# Swaps in a minibinder against an Aeromonas RelE/ParE family toxin

The binder covers a mostly helical face of its target, a type II toxin-antitoxin system RelE/ParE family toxin from Aeromonas, and reaches onto the neighbouring strands. Structures and outcomes alike come from computation, and none has been measured experimentally.

Target sequence: MNQYYNVQLTDTAINSLAICQNYKAKQLGGDFVAAKAAIAALATSAQNDLASRPLSFPLCMTAVEYGMDNVRERISKDGYRTLFTLDEGTNTVYITLVLHQKQNIVQALYTHCIIR

Starting binder, 71 residues: DTLRERMEVLLEVAKELGGDTPAMKEAIRLLRRAMERGDFSEEAYAEVSEAFRRAFEESGQRFLVQIVLDN

Structure prediction before any mutation:
């Protein structure tokens, strides 16, 4: 696997993963151990994709509506959005937020101080 | 118990994502020994987590360090 980009988690992304763990645990009948492992696997899968082909993922249109035209999204098979930005000058991807598609993305952007 | 839960998560992550490197095998061995003895002390967790940190770093799994060990 060719990895051309350095992928980093921001503090807001790390904080959002706790909410994803809770959401996943509900799907798994309250099994928080399995949920935490599944979210770790999700993040690893996102890192692998974004390290090799970040530009293959579309812009997050909700972010565009709020004036952020540099935010892209990867949606996992089971419905988790990974929001990220790309700095081509440093070949660095910044994962800024992770949430399930059924979560309110506008509220999450506001809650994590990504928009005002 | 939070440390017990953290050790249980490490075991599950290792099963799914850990790979087969010597460092990962050693980390798993230390973890299993602690769990078999019922040793969920801070000292046992410190030893186990350091072994997993080295294993994850050597395999380029920095996200697992951040998500599982530092969080």
């Amino acid at each position: 696997m060719n990895q051309y980009y350095n992928v980093q988690l921001t503090d807001t992304a790390i904080n959002s993963l706790a909410i994803c763990q809770n959401y996943k645990a509900k799907q798994l009948g309250g099994d928080f151990v399995a949920a935490k492992a599944a979210i770790a696997a999700l993040a690893t899968s996102a890192q692998n994709d974004l390290a090799s082909r970040p530009l293959s993922f579309p812009l997050c249109m909700t972010a565009v509506e709020y004036g952020m035209d540099n935010v892209r999204e990867r949606i996992s098979k089971d419905g988790y959005r990974t929001l990220f930005t790309l700095d081509e000058g440093t070949n660095t991807v910044y994962i800024t937020l992770v949430l399930h598609q059924k979560q309110n993305i506008v509220q999450a952007l506001y809650t994590h101080c990504i928009i005002r | 118990d939070t440390l017990r839960e953290r050790m249980e998560v490490l075991l599950e992550v290792a099963k799914e994502l850990g790979g087969d490197t010597p460092a990962m095998k050693e980390a798993i061995r230390l973890l299993r020994r602690a769990m078999e003895r019922g040793d969920f002390s801070e000292e046992a967790y410190a030893e186990v987590s350091e072994a997993f940190r080295r294993a994850f770093e050597e395999s380029g799994q920095r996200f697992l360090v951040q998500i599982v060990l530092d969080n």

At the start, binder helix 1 lies against target V33, K36, A37 and A41. Binder helix 4 covers target L17, A40, A43 and Q47, along with strand residues V7, Q8, L9 and I95. Each round swaps binder residues in the parent, the best design so far, and is judged against it.

## Round 1: L64→W + Q66→W + N71→F

In helix 4, L64 packs on target A40 and Q66 grazes target L9 and I14. The terminal N71 brushes I14. The variant is predicted to bind far more weakly. It has no reliable pose, perhaps because the aromatic rings crowd the interface. The parent stays.

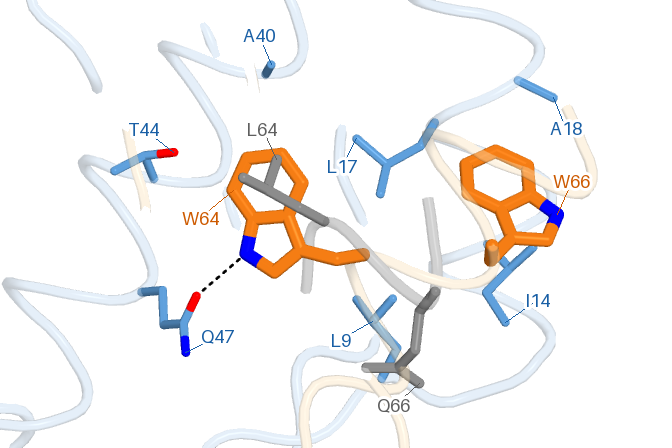
L64→W and Q66→W near target L9, I14 and A40, with old side chains gray, new ones orange and target residues blue. The close-ups each come from a single predicted structure, whose polar contacts are dashed; the discussion ignores those that don't recur across predictions.

## Round 2: L17→Y + Q66→E

Binder L17, in helix 1, rests on target A41, while Q66 skims target L9 and I14. The predicted effect is strongly negative, and the pair is dropped. With the pose uncertain, either the larger ring or the added charge could be responsible.

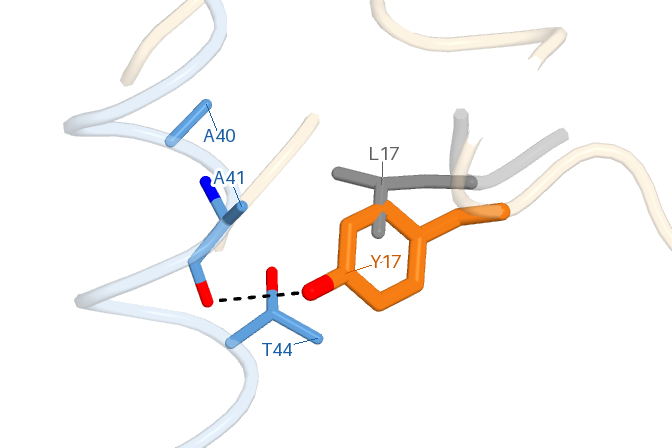
L17→Y beside target A40, A41 and T44.

## Round 3: E16→D + R62→Q + V68→L

E16 in helix 1 and R62 in helix 4 have no steady target contact, and V68 only grazes target A40. This variant outperforms in silico and becomes the parent. D16 and Q62 still lack steady partners, L68 still grazes A40, and binder L17 loses its packing on target A41. The contacts do not explain the gain.

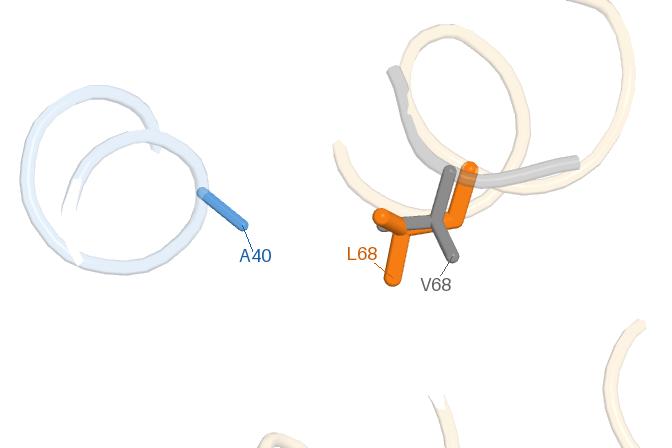
V68→L beside target A40.

## Round 4: E8→I + V9→I + G60→H

Helix 1 residues E8 and V9 pack on target V33, with V9 also meeting K36. Loop residue G60 brushes target Q47. The swaps are predicted to weaken binding greatly and are discarded. No dependable pose emerges. Position 9 may lack room, or the loop may need glycine's flexibility.

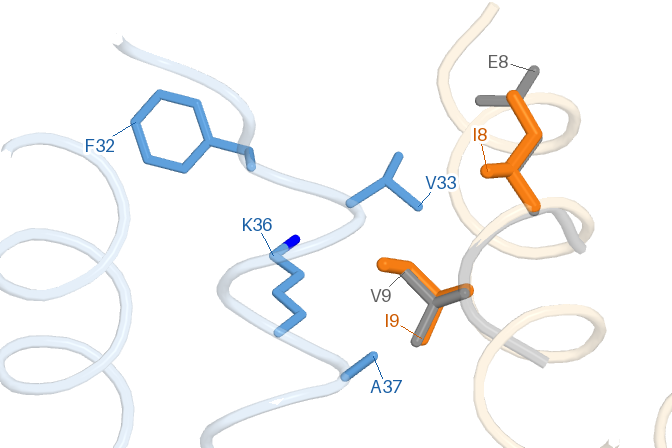
V9→I and E8→I laid onto the parent's pose near target V33 and K36.

## Round 5: D1→L + V9→D

D1 forms a salt bridge with target K36, and V9 packs on target V33 and K36. Predicted binding is much weaker, so the parent stands. The model cannot place the variant confidently. Leucine cannot make the salt bridge, and burying aspartate against a valine would probably be costly.

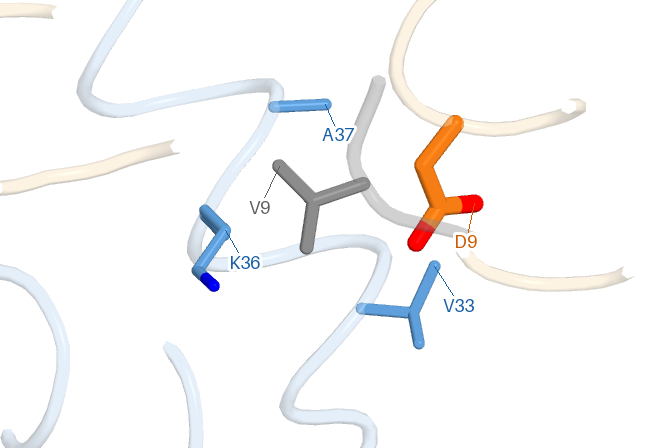
V9→D near target V33, K36 and A37.

## Round 6: Q61→N + F63→T

Loop residue Q61 skims target T44. F63, in helix 4, spreads across target V7, Q8, L9, A43, Q47 and I95. The pair underperforms badly in silico and is set aside. Its pose is unresolved. Threonine's hydroxyl may suit this largely nonpolar patch poorly, though the loop swap could also contribute.

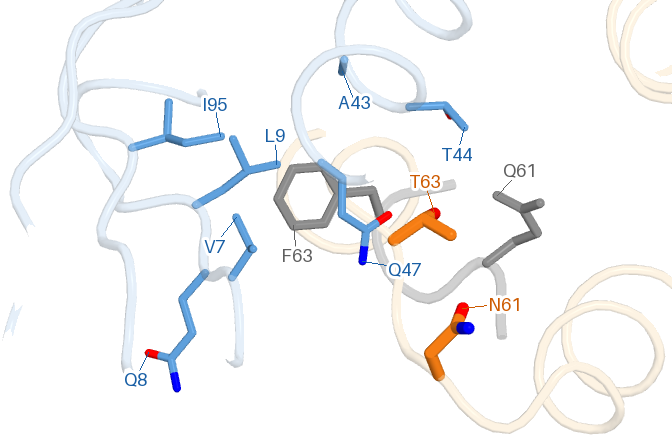
F63→T and Q61→N laid onto the parent's pose near target L9, A43, T44 and Q47.

## Round 7: E8→F + L64→K + I67→S

E8 packs on target V33, L64 now only grazes target A40 and T44, and helix 4's I67 rests on target L9 and L17. The set is predicted to diminish binding sharply and is not kept. No firm pose is found, plausibly because lysine and serine strip helix 4 of hydrophobic surface.

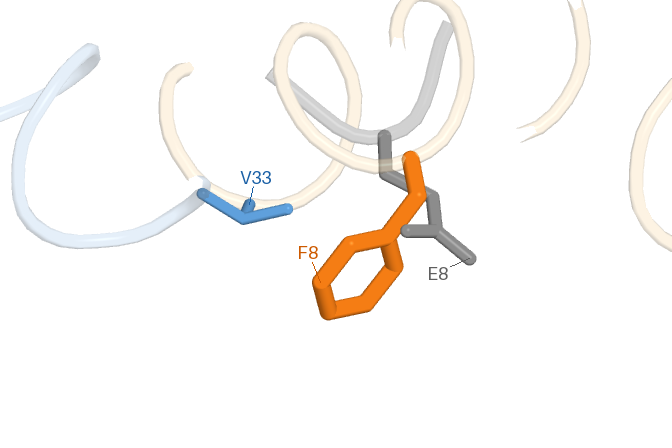
E8→F laid onto the parent's pose beside target V33.

## Round 8: E5→Q + I67→P

In this parent, helix 1's E5 forms a salt bridge with target K36, and I67 packs on target L9 and L17. The predicted effect is heavily negative, leaving the parent in place. The pose is unreliable. Glutamine removes the charge, and proline, lacking a backbone NH, probably distorts helix 4.

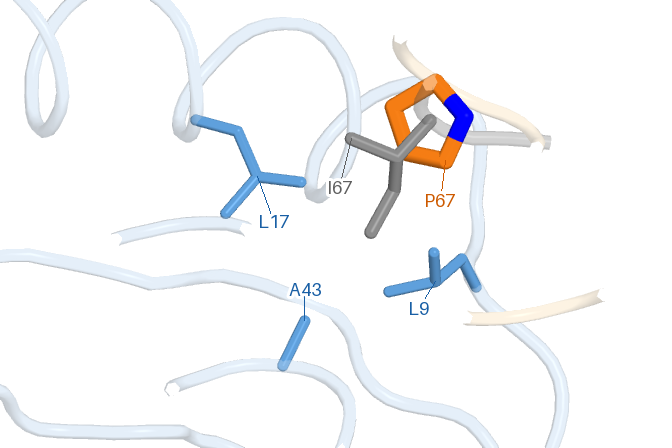
I67→P laid onto the parent's pose near target L9, L17 and A43.

## Round 9: D1→R + E12→Q + L68→I

D1 pairs with target K36, helix 1's E12 packs on target A37, and L68 brushes target A40. The variant is predicted to bind much more weakly and is dropped. R1 packs on target F32, Q12 keeps A37, and I68 packs on K36 and A40. The added packing may not repay replacing a salt bridge with a like charge near K36.

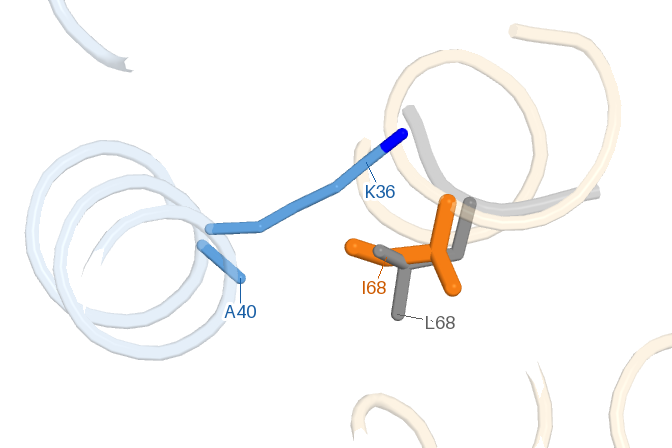
L68→I beside target K36 and A40.

## Round 10: Q66→D + I67→V

Q66 lightly touches target L9 and I14, while I67 packs on target L9 and L17. In silico the pair falls far below the parent, which stays. The binder has no settled pose. Both new residues are shorter and less favourable in helices, which may loosen helix 4.

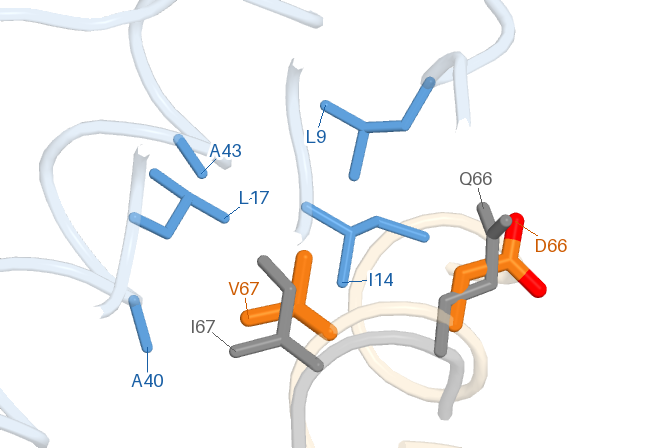
I67→V and Q66→D near target L9, I14 and L17.

## Round 11: E5→D + Q66→A + I67→Q

E5 pairs with target K36, Q66 grazes target L9 and I14, and I67 covers target L9 and L17. These swaps are predicted to weaken binding severely and are discarded. No trustworthy pose results. A polar amide facing the target's leucines is one plausible cause, and aspartate's shorter reach is another.

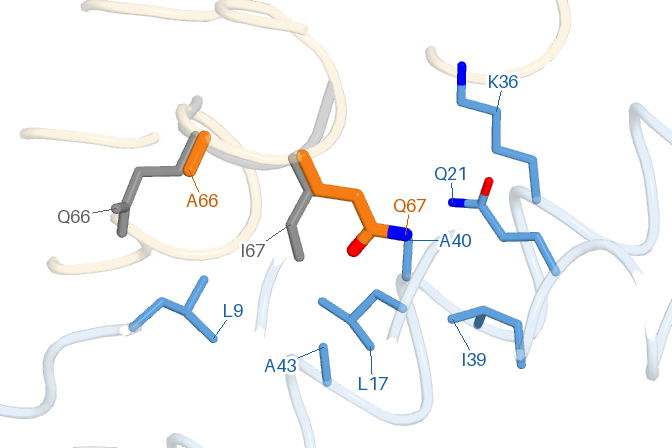
I67→Q and Q66→A near target L9, L17 and Q21.

## Round 12: D1→Y + E5→G + L68→Q

D1 and E5 both form salt bridges with target K36, and L68 skims target A40. A large drop in binding is predicted, so the parent is retained. The placement is uncertain, but K36 loses its acidic partners and glycine may fray helix 1.

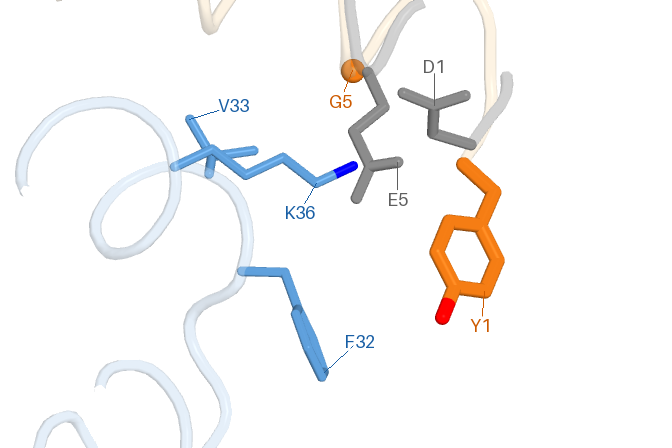
D1→Y and E5→G laid onto the parent's pose near target F32, V33 and K36.

## Round 13: E57→K + F63→V

E57, in helix 3, has no steady target contact. F63 covers target V7, Q8, L9, A43, Q47 and I95. The pair is predicted to boost binding and is carried forward.

K57 also lacks a steady partner. V63 packs on target L9, A43 and Q47, and the backbones of binder G60, Q62 and V63 now hydrogen-bond to Q47. Binder Q66 gains a hydrogen bond to the backbone of target L9. The smaller side chain may let helix 4 settle closer while staying nonpolar, unlike the similarly sized threonine of round 6. A contribution from K57 cannot be excluded.

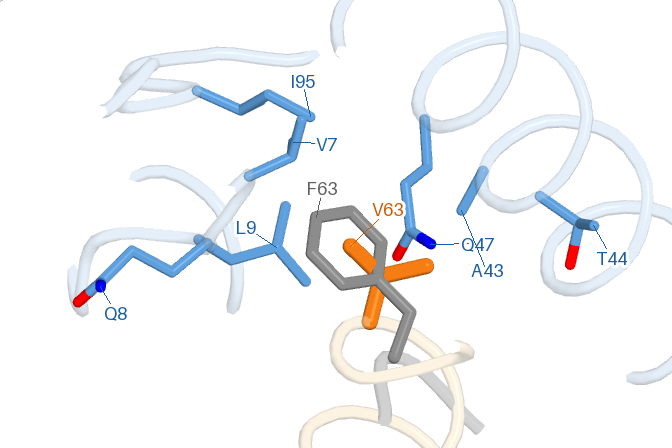
F63→V among target V7, L9, A43, Q47 and I95.

## Round 14: G60→H + Q61→L

The G60 backbone hydrogen-bonds to target Q47, and Q61 brushes target T44, Q47 and N48. The variant underperforms by a wide margin in silico and is dropped. No clear pose appears. As in round 4, histidine may disturb a loop shape that glycine allows.

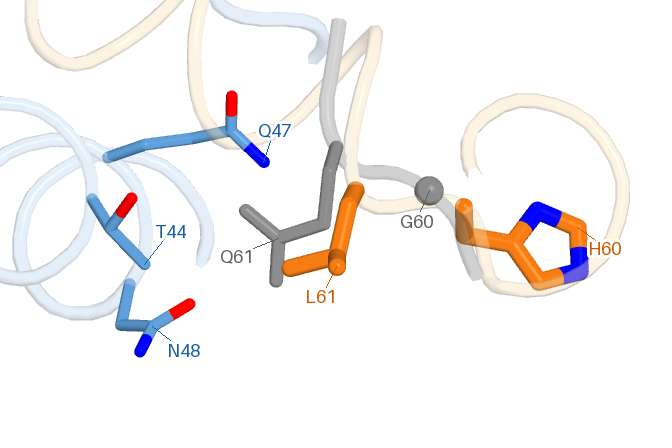
Q61→L and G60→H laid onto the parent's pose near target T44, Q47 and N48.

## Round 15: D1→T + Q61→K

D1 holds its salt bridge with target K36, while Q61 skims target T44, Q47 and N48. The predicted effect is strongly negative, and neither swap is kept. The pose is doubtful. Losing the acid at position 1 is a suspect shared with rounds 5, 9 and 12.

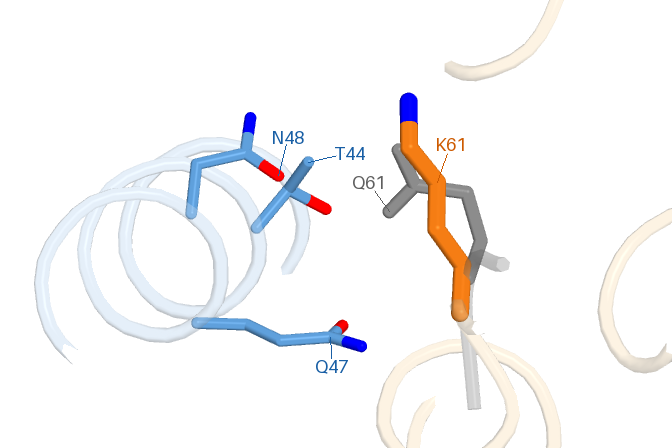
Q61→K near target T44, Q47 and N48.

## Round 16: V9→Y + Q66→M

V9 sits on target V33 and K36. Q66 packs on target Q8 and L9 and hydrogen-bonds to the L9 backbone. The pair is predicted to diminish binding greatly, so the parent stays. No convincing pose forms. Tyrosine may be too large here, and methionine cannot reproduce glutamine's hydrogen bond.

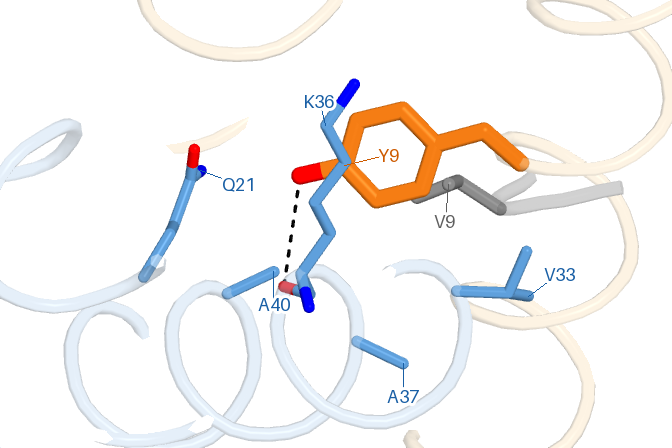
V9→Y near target V33, K36 and A37.

## Round 17: V63→F + Q66→K + I67→L

V63 packs on target L9, A43 and Q47, with a backbone bond to Q47. Q66 packs on target Q8 and L9 and bonds to the L9 backbone, and I67 rests on target L9 and L17. The variant is predicted to bind far more weakly and is discarded.

F63 packs on target L9, A43, T44 and Q47, K66 forms a salt bridge with target D11, and L67 shifts to target L17 and A40. The hydrogen bonds from binder positions 62, 63 and 66 disappear, and the new salt bridge apparently cannot compensate.

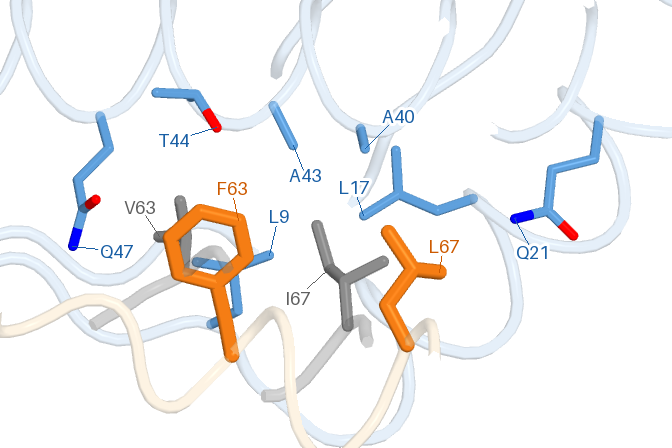
V63→F and I67→L near target L9, L17, A43 and Q47.

## Round 18: Q61→L + I67→Y + N71→V

Q61 grazes target T44, Q47 and N48, I67 packs on target L9 and L17, and N71 brushes target I14. The swaps are predicted to strengthen binding, and the variant becomes the parent.

Y67 packs on target L17, Q21, K36, I39 and A40 and hydrogen-bonds to Q21. Binder L68 now packs on K36 and A40, although Q62 loses its backbone bond to target Q47. L61 keeps the same light contacts, and V71 has no steady partner. Tyrosine probably helps by pairing a broad ring with a hydroxyl, but no variant isolates it. Since Q61→L is tolerated here, G60→H looks the likelier cause of round 14's drop.

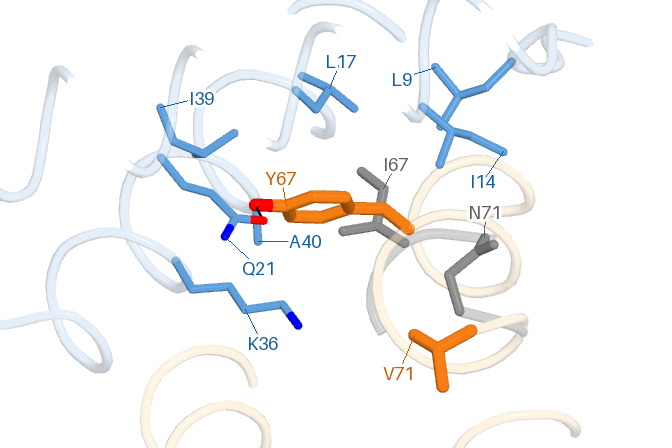
I67→Y and N71→V near target I14, L17, Q21, K36, I39 and A40.

## The resulting design

The best design comes from round 18 and carries E16→D + E57→K + Q61→L + R62→Q + F63→V + I67→Y + V68→L + N71→V. It is predicted to bind far more tightly than the start, with a confidently modelled interface.

Final binder: DTLRERMEVLLEVAKDLGGDTPAMKEAIRLLRRAMERGDFSEEAYAEVSEAFRRAFKESGLQVLVQYLLDV

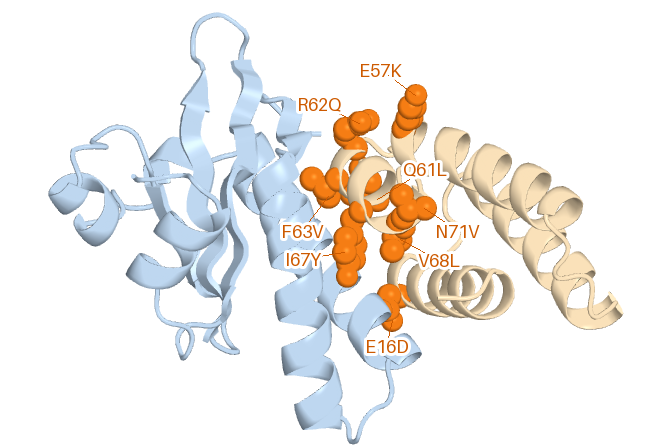
The final complex, with the target pale blue, the binder pale orange and side chains that differ from the start as orange spheres.

## What this target wants

The predictions favor a largely nonpolar face on binder helix 4, with well-placed hydrogen bonds. That means a compact valine at 63 against target V7, L9, A43 and Q47, leucines at 64 and 68 over target A40, and tyrosine at 67 spanning target L17 to I39 and bonding to Q21. Glutamine at 66 reaches the target L9 backbone, and glycine at 60 offers its own backbone to target Q47.

At the binder's other end, the predictions favor aspartate at 1 to pair with target K36, valines at 9 and 13 on target V33 and A37, and glutamates at 5 and 8 packed against V33.

They disfavor losing the acid at 1, larger or charged residues at 9, histidine at 60, replacing Q66, and small or helix-breaking residues at 67. Every swap was made alongside others, so these preferences remain inferences from combinations.